Designing an antibody Fv against a MarR family regulator

The binder covers a largely helical surface toward the C-terminal end of its target, a DNA-binding MarR family transcriptional regulator from Actinomycetes, along with neighbouring loops. All structures and binding effects described here are computed predictions, and none comes from a laboratory measurement.

Target sequence: MISFGPELVGRTEKTLGALLHRNLVDTGLDEREYVTLRVASTLTSTEDLSDAVFARAHFTEAAELVATLTERGLLSHGRLSPTGSALLDRILSRAAGQSAAIWSGLPDADVATTTRVLNTVLARADAVLSE

Starting Fv: VH: EVQLLESGGGLVQPGGSLRLSCAASGFTISNNAMSWVRQAPGKGLEWVSTISKSFGLTYDAESVKGRFTISRDNSKNTLYLQMNSLRAEDTAVYYCAKLDFDPDNPMGGDYFDPWGQGTLVTVSS VL: QSALTQPRSVSGSPGQSVTISCTGTRSDIGNYNYVSWYQQHPGKAPKVIIYDVSKRPSGVPDRFSGSKSGNTASLTISGLQAEDEADYYCSALGGERWLFGGGTKVTVL

Co-folded model of the target and the binder:
């Protein structure tokens, strides 16, 4: 068993990323492009997409990704376009069975504790990055 | 079977308002992207508005933006089009349509299937 | 003006083939395989006959076929029959909106 810490978080992220890569086969998207579209799908009315992508995903090429996806018609005016929304829906549908197998049935108390702890770690890591 | 039934059309004066309804049966409306498409008498098809599946995002044709609002009521399995500030050029048969796709072709697009029978909106003095 | 260009009409005799073109831009048609085709008989709702450029829904006869080259999609009706007399519309998802062609009336002579 891997103890709680950077190794467990990193292996979890890389393993979930491998599944994502499989679900992106033949979509014309790579992982960074997919993540950019996912950020766009949750963007508040006051947020700038490039800023949110850099802040949440730490892609230094955030502005270039936004420009490329806009040129491909998947984004429009810094928001998810109808084409982009439809593509995300299809990818999420492909992943739905995997998502259920991975995330369902976790005890509510464990999910709540994990949420608090990971958000604390994230906030501290973000503060260190700003130094 | 999957069916769509529009209602709420009629005669209305310019500047007036009307709400169209589209009752769905054979599928759950919230699990699908849904659209309104209109056809002026003797003319072609024109896309009006779409509501997305997973994110509830709405998209409107430029000709109706700010005047028409697509929405859905999941408890009634019904799609709506609220039409305000109606103009003579809005006179058309309004079709409700479900957006479908081939799940085995993730690079494919959405297409309109099925369509309702349409409801006529006439905007006239 | 329609964003997708179709001929106003085409005609053929029973048993012949007719082809309907649908021309858009690179961002509307050329870059994507999202073209669909709809048949509409007078007084009826449209019905999808081709999607994803060339695929037929169940129940659509195989005499209907679709293709794309560059920025132009094509619908071909081979073995033309009287019931094929209808209006035909192409559609594409172009950037921010769904687009329709202006429609083509097919006449069976």
């Amino acid at each position: 068993m891997i103890s709680f810490g950077p190794e467990l978080v990193g292996r979890t992220e890389k393993t979930l990323g491998a599944l994502l890569h499989r679900n992106l086969v033949d979509t014309g998207l790579d992982e960074r492009e997919y993540v950019t579209l996912r950020v766009a799908s949750t963007l508040t009315s006051t947020e700038d997409l490039s800023d949110a992508v850099f802040a949440r995903a730490h892609f230094t090429e955030a502005a270039e990704l936004v420009a490329t996806l806009t040129e491909r018609g998947l984004l429009s005016h810094g928001r998810l376009s109808p084409t982009g929304s439809a593509l995300l829906d299809r990818i999420l549908s492909r992943a739905a069975g995997q998502s259920a197998a991975i995330w369902s049935g976790l005890p509510d108390a464990d999910v709540a504790t994990t949420t608090r702890v990971l958000n604390t770690v994230l906030a501290r890591a973000d503060a260190v990055l700003s130094e | 079977e999957v069916q769509l039934l529009e209602s709420g059309g009629g005669l209305v004066q310019p500047g007036g308002s009307l709400r169209l309804s589209c009752a769905a049966s054979g599928f759950t409306i919230s699990n699908n992207a849904m659209s309104w498409v209109r056809q002026a008498p003797g003319k072609g098809l024109e896309w009006v508005s779409t509501i997305s599946k997973s994110f509830g995002l709405t998209y409107d044709a430029e000709s109706v933006k700010g005047r028409f609002t697509i929405s859905r009521d999941n408890s009634k399995n019904t799609l709506y089009l609220q039409m305000n500030s109606l103009r003579a050029e809005d006179t058309a048969v309004y079709y409700c349509a479900k957006l479908d796709f081939d799940p085995d072709n993730p690079m494919g697009g959405d297409y309109f299937d099925p369509w309702g029978q349409g409801t006529l909106v006439t905007v006239s003095s | 003006q329609s964003a997708l260009t179709q001929p106003r009409s085409v005609s053929g005799s029973p048993g012949q083939s007719v082809t309907i073109s649908c021309t858009g831009t690179r961002s509307d048609i050329g870059n994507y395989n999202y073209v669909s085709w709809y048949q509409q008989h007078p007084g009826k709702a449209p019905k999808v006959i081709i999607y994803d450029v060339s695929k037929r829904p169940s129940g659509v006869p195989d005499r209907f076929s679709g293709s794309k080259s560059g920025n132009t999609a094509s619908l071909t009706i081979s073995g033309l029959q009287a019931e094929d007399e209808a209006d035909y519309y192409c559609s594409a998802l172009g950037g921010e909106r769904w687009l329709f062609g202006g429609g083509t009336k097919v006449t069976v002579l």

Numbering runs sequentially along each chain, without an antibody numbering scheme. Binder residues are marked VH or VL, and unmarked residues belong to the target. Initially, VH CDR-H2 lies against L80 to S93, CDR-H3 reaches D26, T27, R90 and R94, and VL meets R72 to T83. The starting design is the first running best.

1. With VH G108M and VH D110Y, predicted binding is about unchanged. The glycine's backbone hydrogen bond and the aspartate's salt bridge, both to R90, disappear. The methionine only grazes R90, but the tyrosine rests on A86 and hydrogen-bonds to D89, which may compensate. Neither replacement is kept.

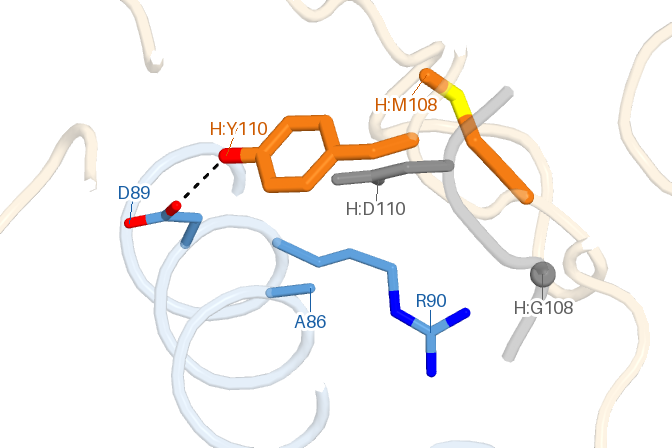
VH G108M and VH D110Y near A86, D89 and R90, with old side chains gray, new ones orange and target residues blue. Only one of the repeated predictions is pictured each time, with dashes for its possible hydrogen bonds; the discussion ignores those that don't recur across predictions.

2. VH Y59T with VL G95D gives a large predicted loss. The tyrosine normally lies against S81 and P82 and hydrogen-bonds to the backbone of L80 and S81, while the glycine only skims the target. Threonine is probably too short to do the same, but the variant cannot be placed reliably, and the new aspartate may contribute.

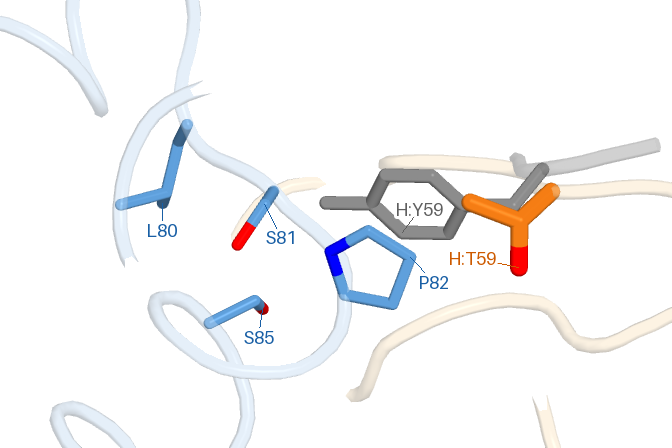
VH Y59T beside L80, S81, P82 and S85.

3. The pair VH Y59Q and VL Y34F is predicted to bind far worse. Glutamine can form hydrogen bonds but has no ring to lay against P82, and phenylalanine removes the hydroxyl from a tyrosine that contacts T83. No dependable binding mode emerges to show which matters more.

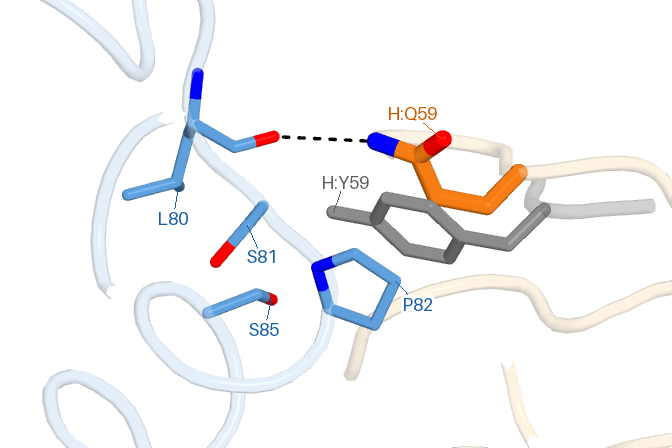
VH Y59Q with L80, S81, P82 and S85.

4. Combining VH F101L and VL L93N is far inferior by the score. The phenylalanine sits against R90, and the original VL leucine covers P82 and T83. Losing an aromatic face at one site and making the other polar could weaken both, though the modelled complex is too uncertain to tell.

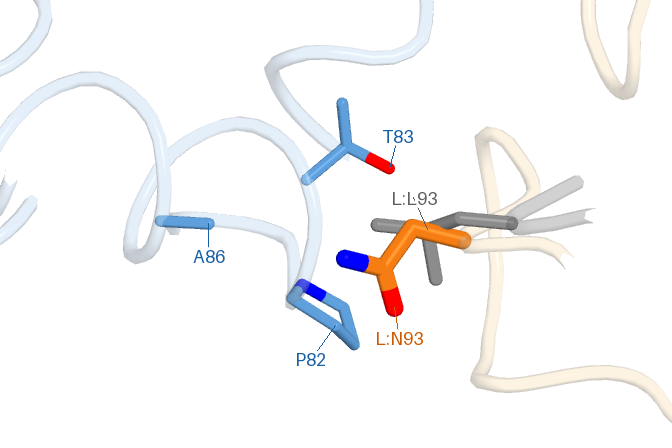
VL L93N near P82, T83 and A86.

5. VH K53H together with VH P106L brings a large predicted gain. Histidine keeps the lysine's contacts with D89 and S93 and adds a backbone hydrogen bond to D89. Where proline touched only R94 and made a backbone bond to R90, leucine spreads across D26, T27, R90, I91 and R94 and adds a backbone bond to D26. It plausibly suits this patch by covering I91 and the aliphatic stems of the arginines, and unlike proline it has a backbone NH to donate. The credit belongs to the pair, which becomes the running best.

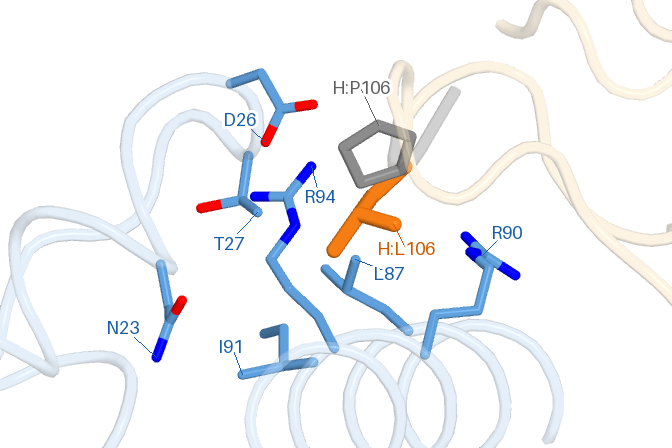
VH P106L among D26, T27, R90, I91 and R94.

6. The design carrying VH P103F and VH N105G is predicted to bind worse. Phenylalanine preserves the proline's backbone bond to R94 and adds contact with S93; the asparagine was only marginally involved. VH L106, however, no longer rests on D26. Removing a proline and adding a glycine may loosen CDR-H3.

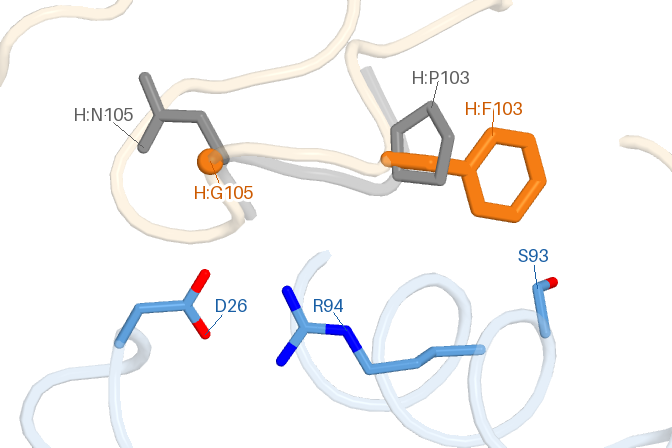
VH P103F and VH N105G near D26, S93 and R94.

7. A large predicted loss follows VH S54D and VH F101S. The original serine hydrogen-bonds to D89, so aspartate there would set two negative charges side by side. The other replacement removes the ring lying on R90 and S93. Either could be responsible, and the complex has no trustworthy arrangement to inspect.

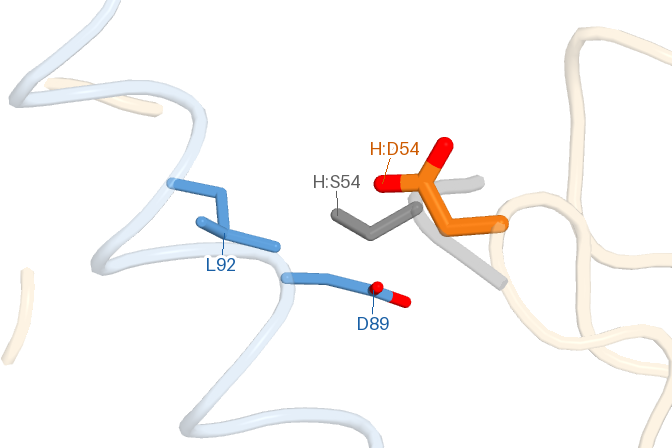
VH S54D next to D89 and L92.

8. VH F55L plus VL L93I is far inferior by the score. In the running best, the phenylalanine spans R38, S41, L88 and L92; leucine holds the rest but misses R38. Isoleucine retains the VL contacts with P82 and T83. The shorter reach may matter, though the contacts hardly explain so large a drop.

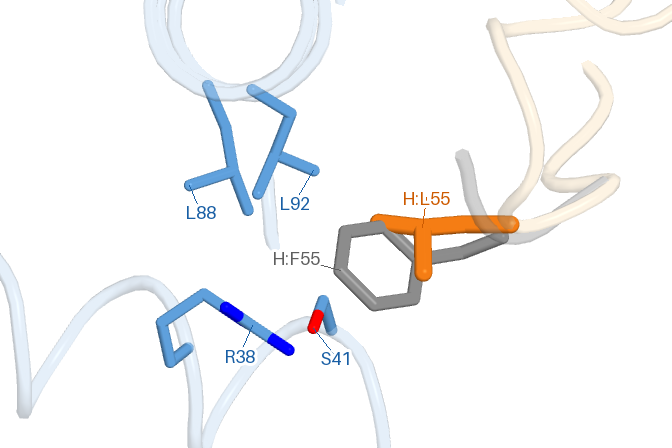
VH F55L facing R38, S41, L88 and L92.

9. With VH Y59K and VH M107V, the Fv is predicted to bind far worse. The tyrosine, which in the running best bonds to the L80 backbone and covers S81, P82 and S85, gives way to a flexible, charged chain. Valine shortens a side chain resting on T27. The binder's position becomes uncertain, perhaps because lysine has the length but not the flat shape.

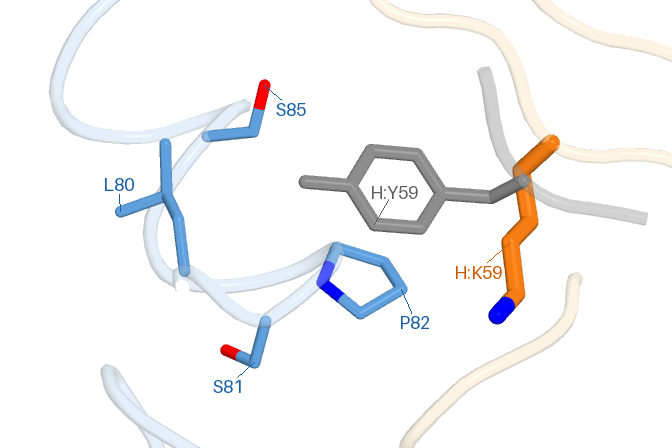
VH Y59K alongside L80, S81, P82 and S85.

10. VH F55I and VH D104V produce a predicted loss. Isoleucine keeps S41 and L88 but gives up R38 and L92, while VH position 104 stays peripheral with either residue. This again suggests that an aliphatic side chain covers the patch less well than a ring. The contacts leave unexplained why the loss is milder than in trial 8.

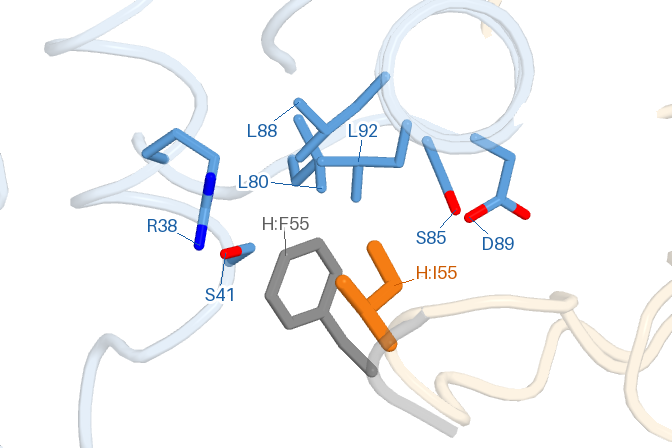
VH F55I with R38, S41, L88 and L92.

11. Pairing the reversion VH L106P with VL I29V is predicted to bind far worse. Proline retreats to R94 and its backbone bond with R90, leaving D26, T27 and I91, and VH P103 loses its bond to R94. VL position 29 has no stable contact in either form. The leucine therefore seems to account for much of the predicted gain in trial 5, although an indirect VL effect remains possible.

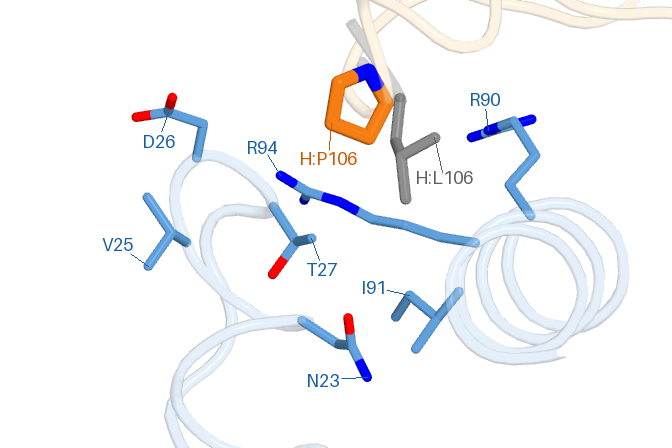
VH L106P near D26, T27, R90, I91 and R94.

12. VH S54R with VL E96I is far inferior by the score. Arginine forms a salt bridge with D89, touches L92 and hydrogen-bonds to S93. Isoleucine trades the glutamate's hydrogen bond to S76 for contact with S81 and P82. Meanwhile VH H53 and VH F101 lose S93, and VH Y59 loses S85, so the new contacts may come at the cost of displacing their neighbours.

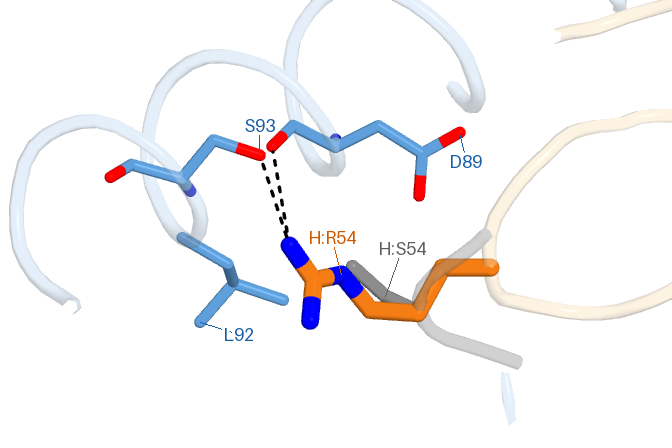
VH S54R beside D89, L92 and S93.

13. The replacements VH Y59L and VL E96L give a large predicted loss. Leucine side chains cannot make the tyrosine's hydrogen bond to the L80 backbone or the glutamate's to S76. As with the earlier VH Y59 replacements, the binder finds no convincing placement, which suggests that hydrophobic bulk alone is insufficient there.

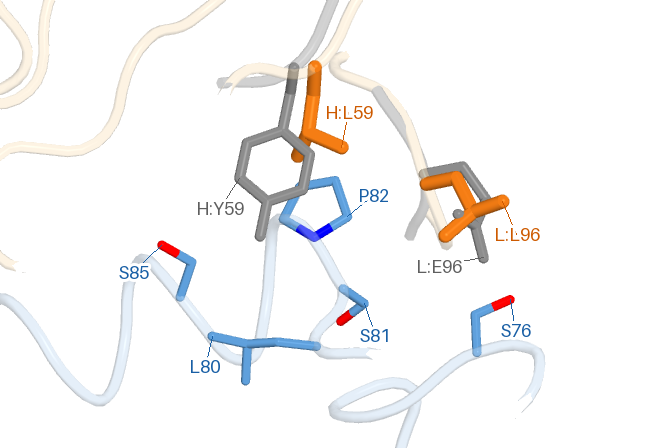
VH Y59L and VL E96L near S76, L80, S81, P82 and S85.

14. Together, VH F101S and VH D110G are predicted to bind far worse. They remove both the ring against R90 and the carboxylate paired with it, and the complex cannot be modelled with confidence. Since trial 1 tolerates losing the salt bridge, the ring is the likelier cause, though tyrosine offered substitute contacts that glycine cannot.

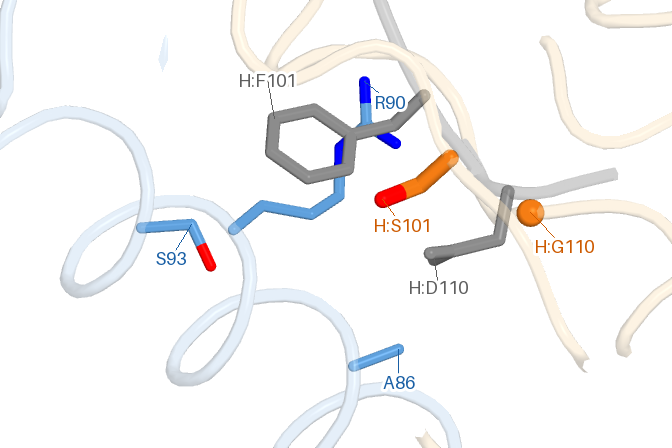
VH F101S and VH D110G around A86, R90 and S93.

15. VH H53A with VL G95T yields a predicted gain. Alanine drops the histidine's hydrogen bond to S93 but keeps its packing and backbone bond with D89, so a large side chain appears unnecessary. Threonine exchanges the glycine's backbone bond to T83 for contact with G73, and VL Y32 settles against T83. The contributions cannot be separated, and both replacements enter the running best.

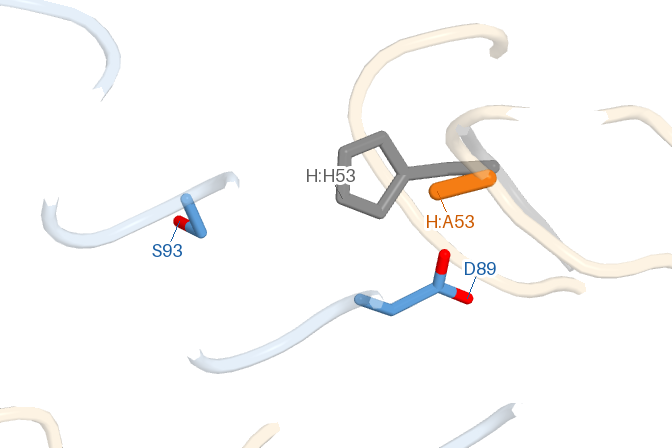
VH H53A next to D89 and S93.

The design from trial 15 is the best overall. It differs from the start by VH K53A, VH P106L and VL G95T and is predicted to bind far better, with moderate confidence in the modelled interface.

Final Fv: VH: EVQLLESGGGLVQPGGSLRLSCAASGFTISNNAMSWVRQAPGKGLEWVSTISASFGLTYDAESVKGRFTISRDNSKNTLYLQMNSLRAEDTAVYYCAKLDFDPDNLMGGDYFDPWGQGTLVTVSS VL: QSALTQPRSVSGSPGQSVTISCTGTRSDIGNYNYVSWYQQHPGKAPKVIIYDVSKRPSGVPDRFSGSKSGNTASLTISGLQAEDEADYYCSALGTERWLFGGGTKVTVL

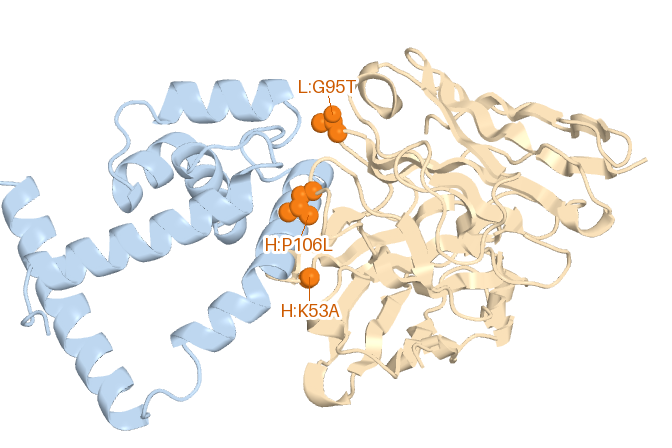
The final complex, with the target pale blue, the binder pale orange and side chains that differ from the start as orange spheres.

The predictions favor a binder that grips the helix running from T83 to R94 and the surfaces flanking it, though paired replacements make each positional preference an inference. Leucine at VH 106 suits the patch around T27, R90, I91 and R94. Aromatic rings are favored at VH 55 against R38, L88 and L92, at VH 101 against R90, and at VH 59, where tyrosine both covers P82 and bonds to the L80 backbone.

Near D89, the predictions favor serine at VH 54 and accept alanine at VH 53. The salt bridge from VH D110 to R90 looks replaceable when other contacts compensate. On VL, the favored set is leucine at 93 over P82 and T83, threonine at 95 against G73, and glutamate at 96 bonding to S76. They argue against replacing the three VH rings, returning proline to VH 106, putting either charge at VH 54, making VL 96 hydrophobic, or loosening the tip of CDR-H3.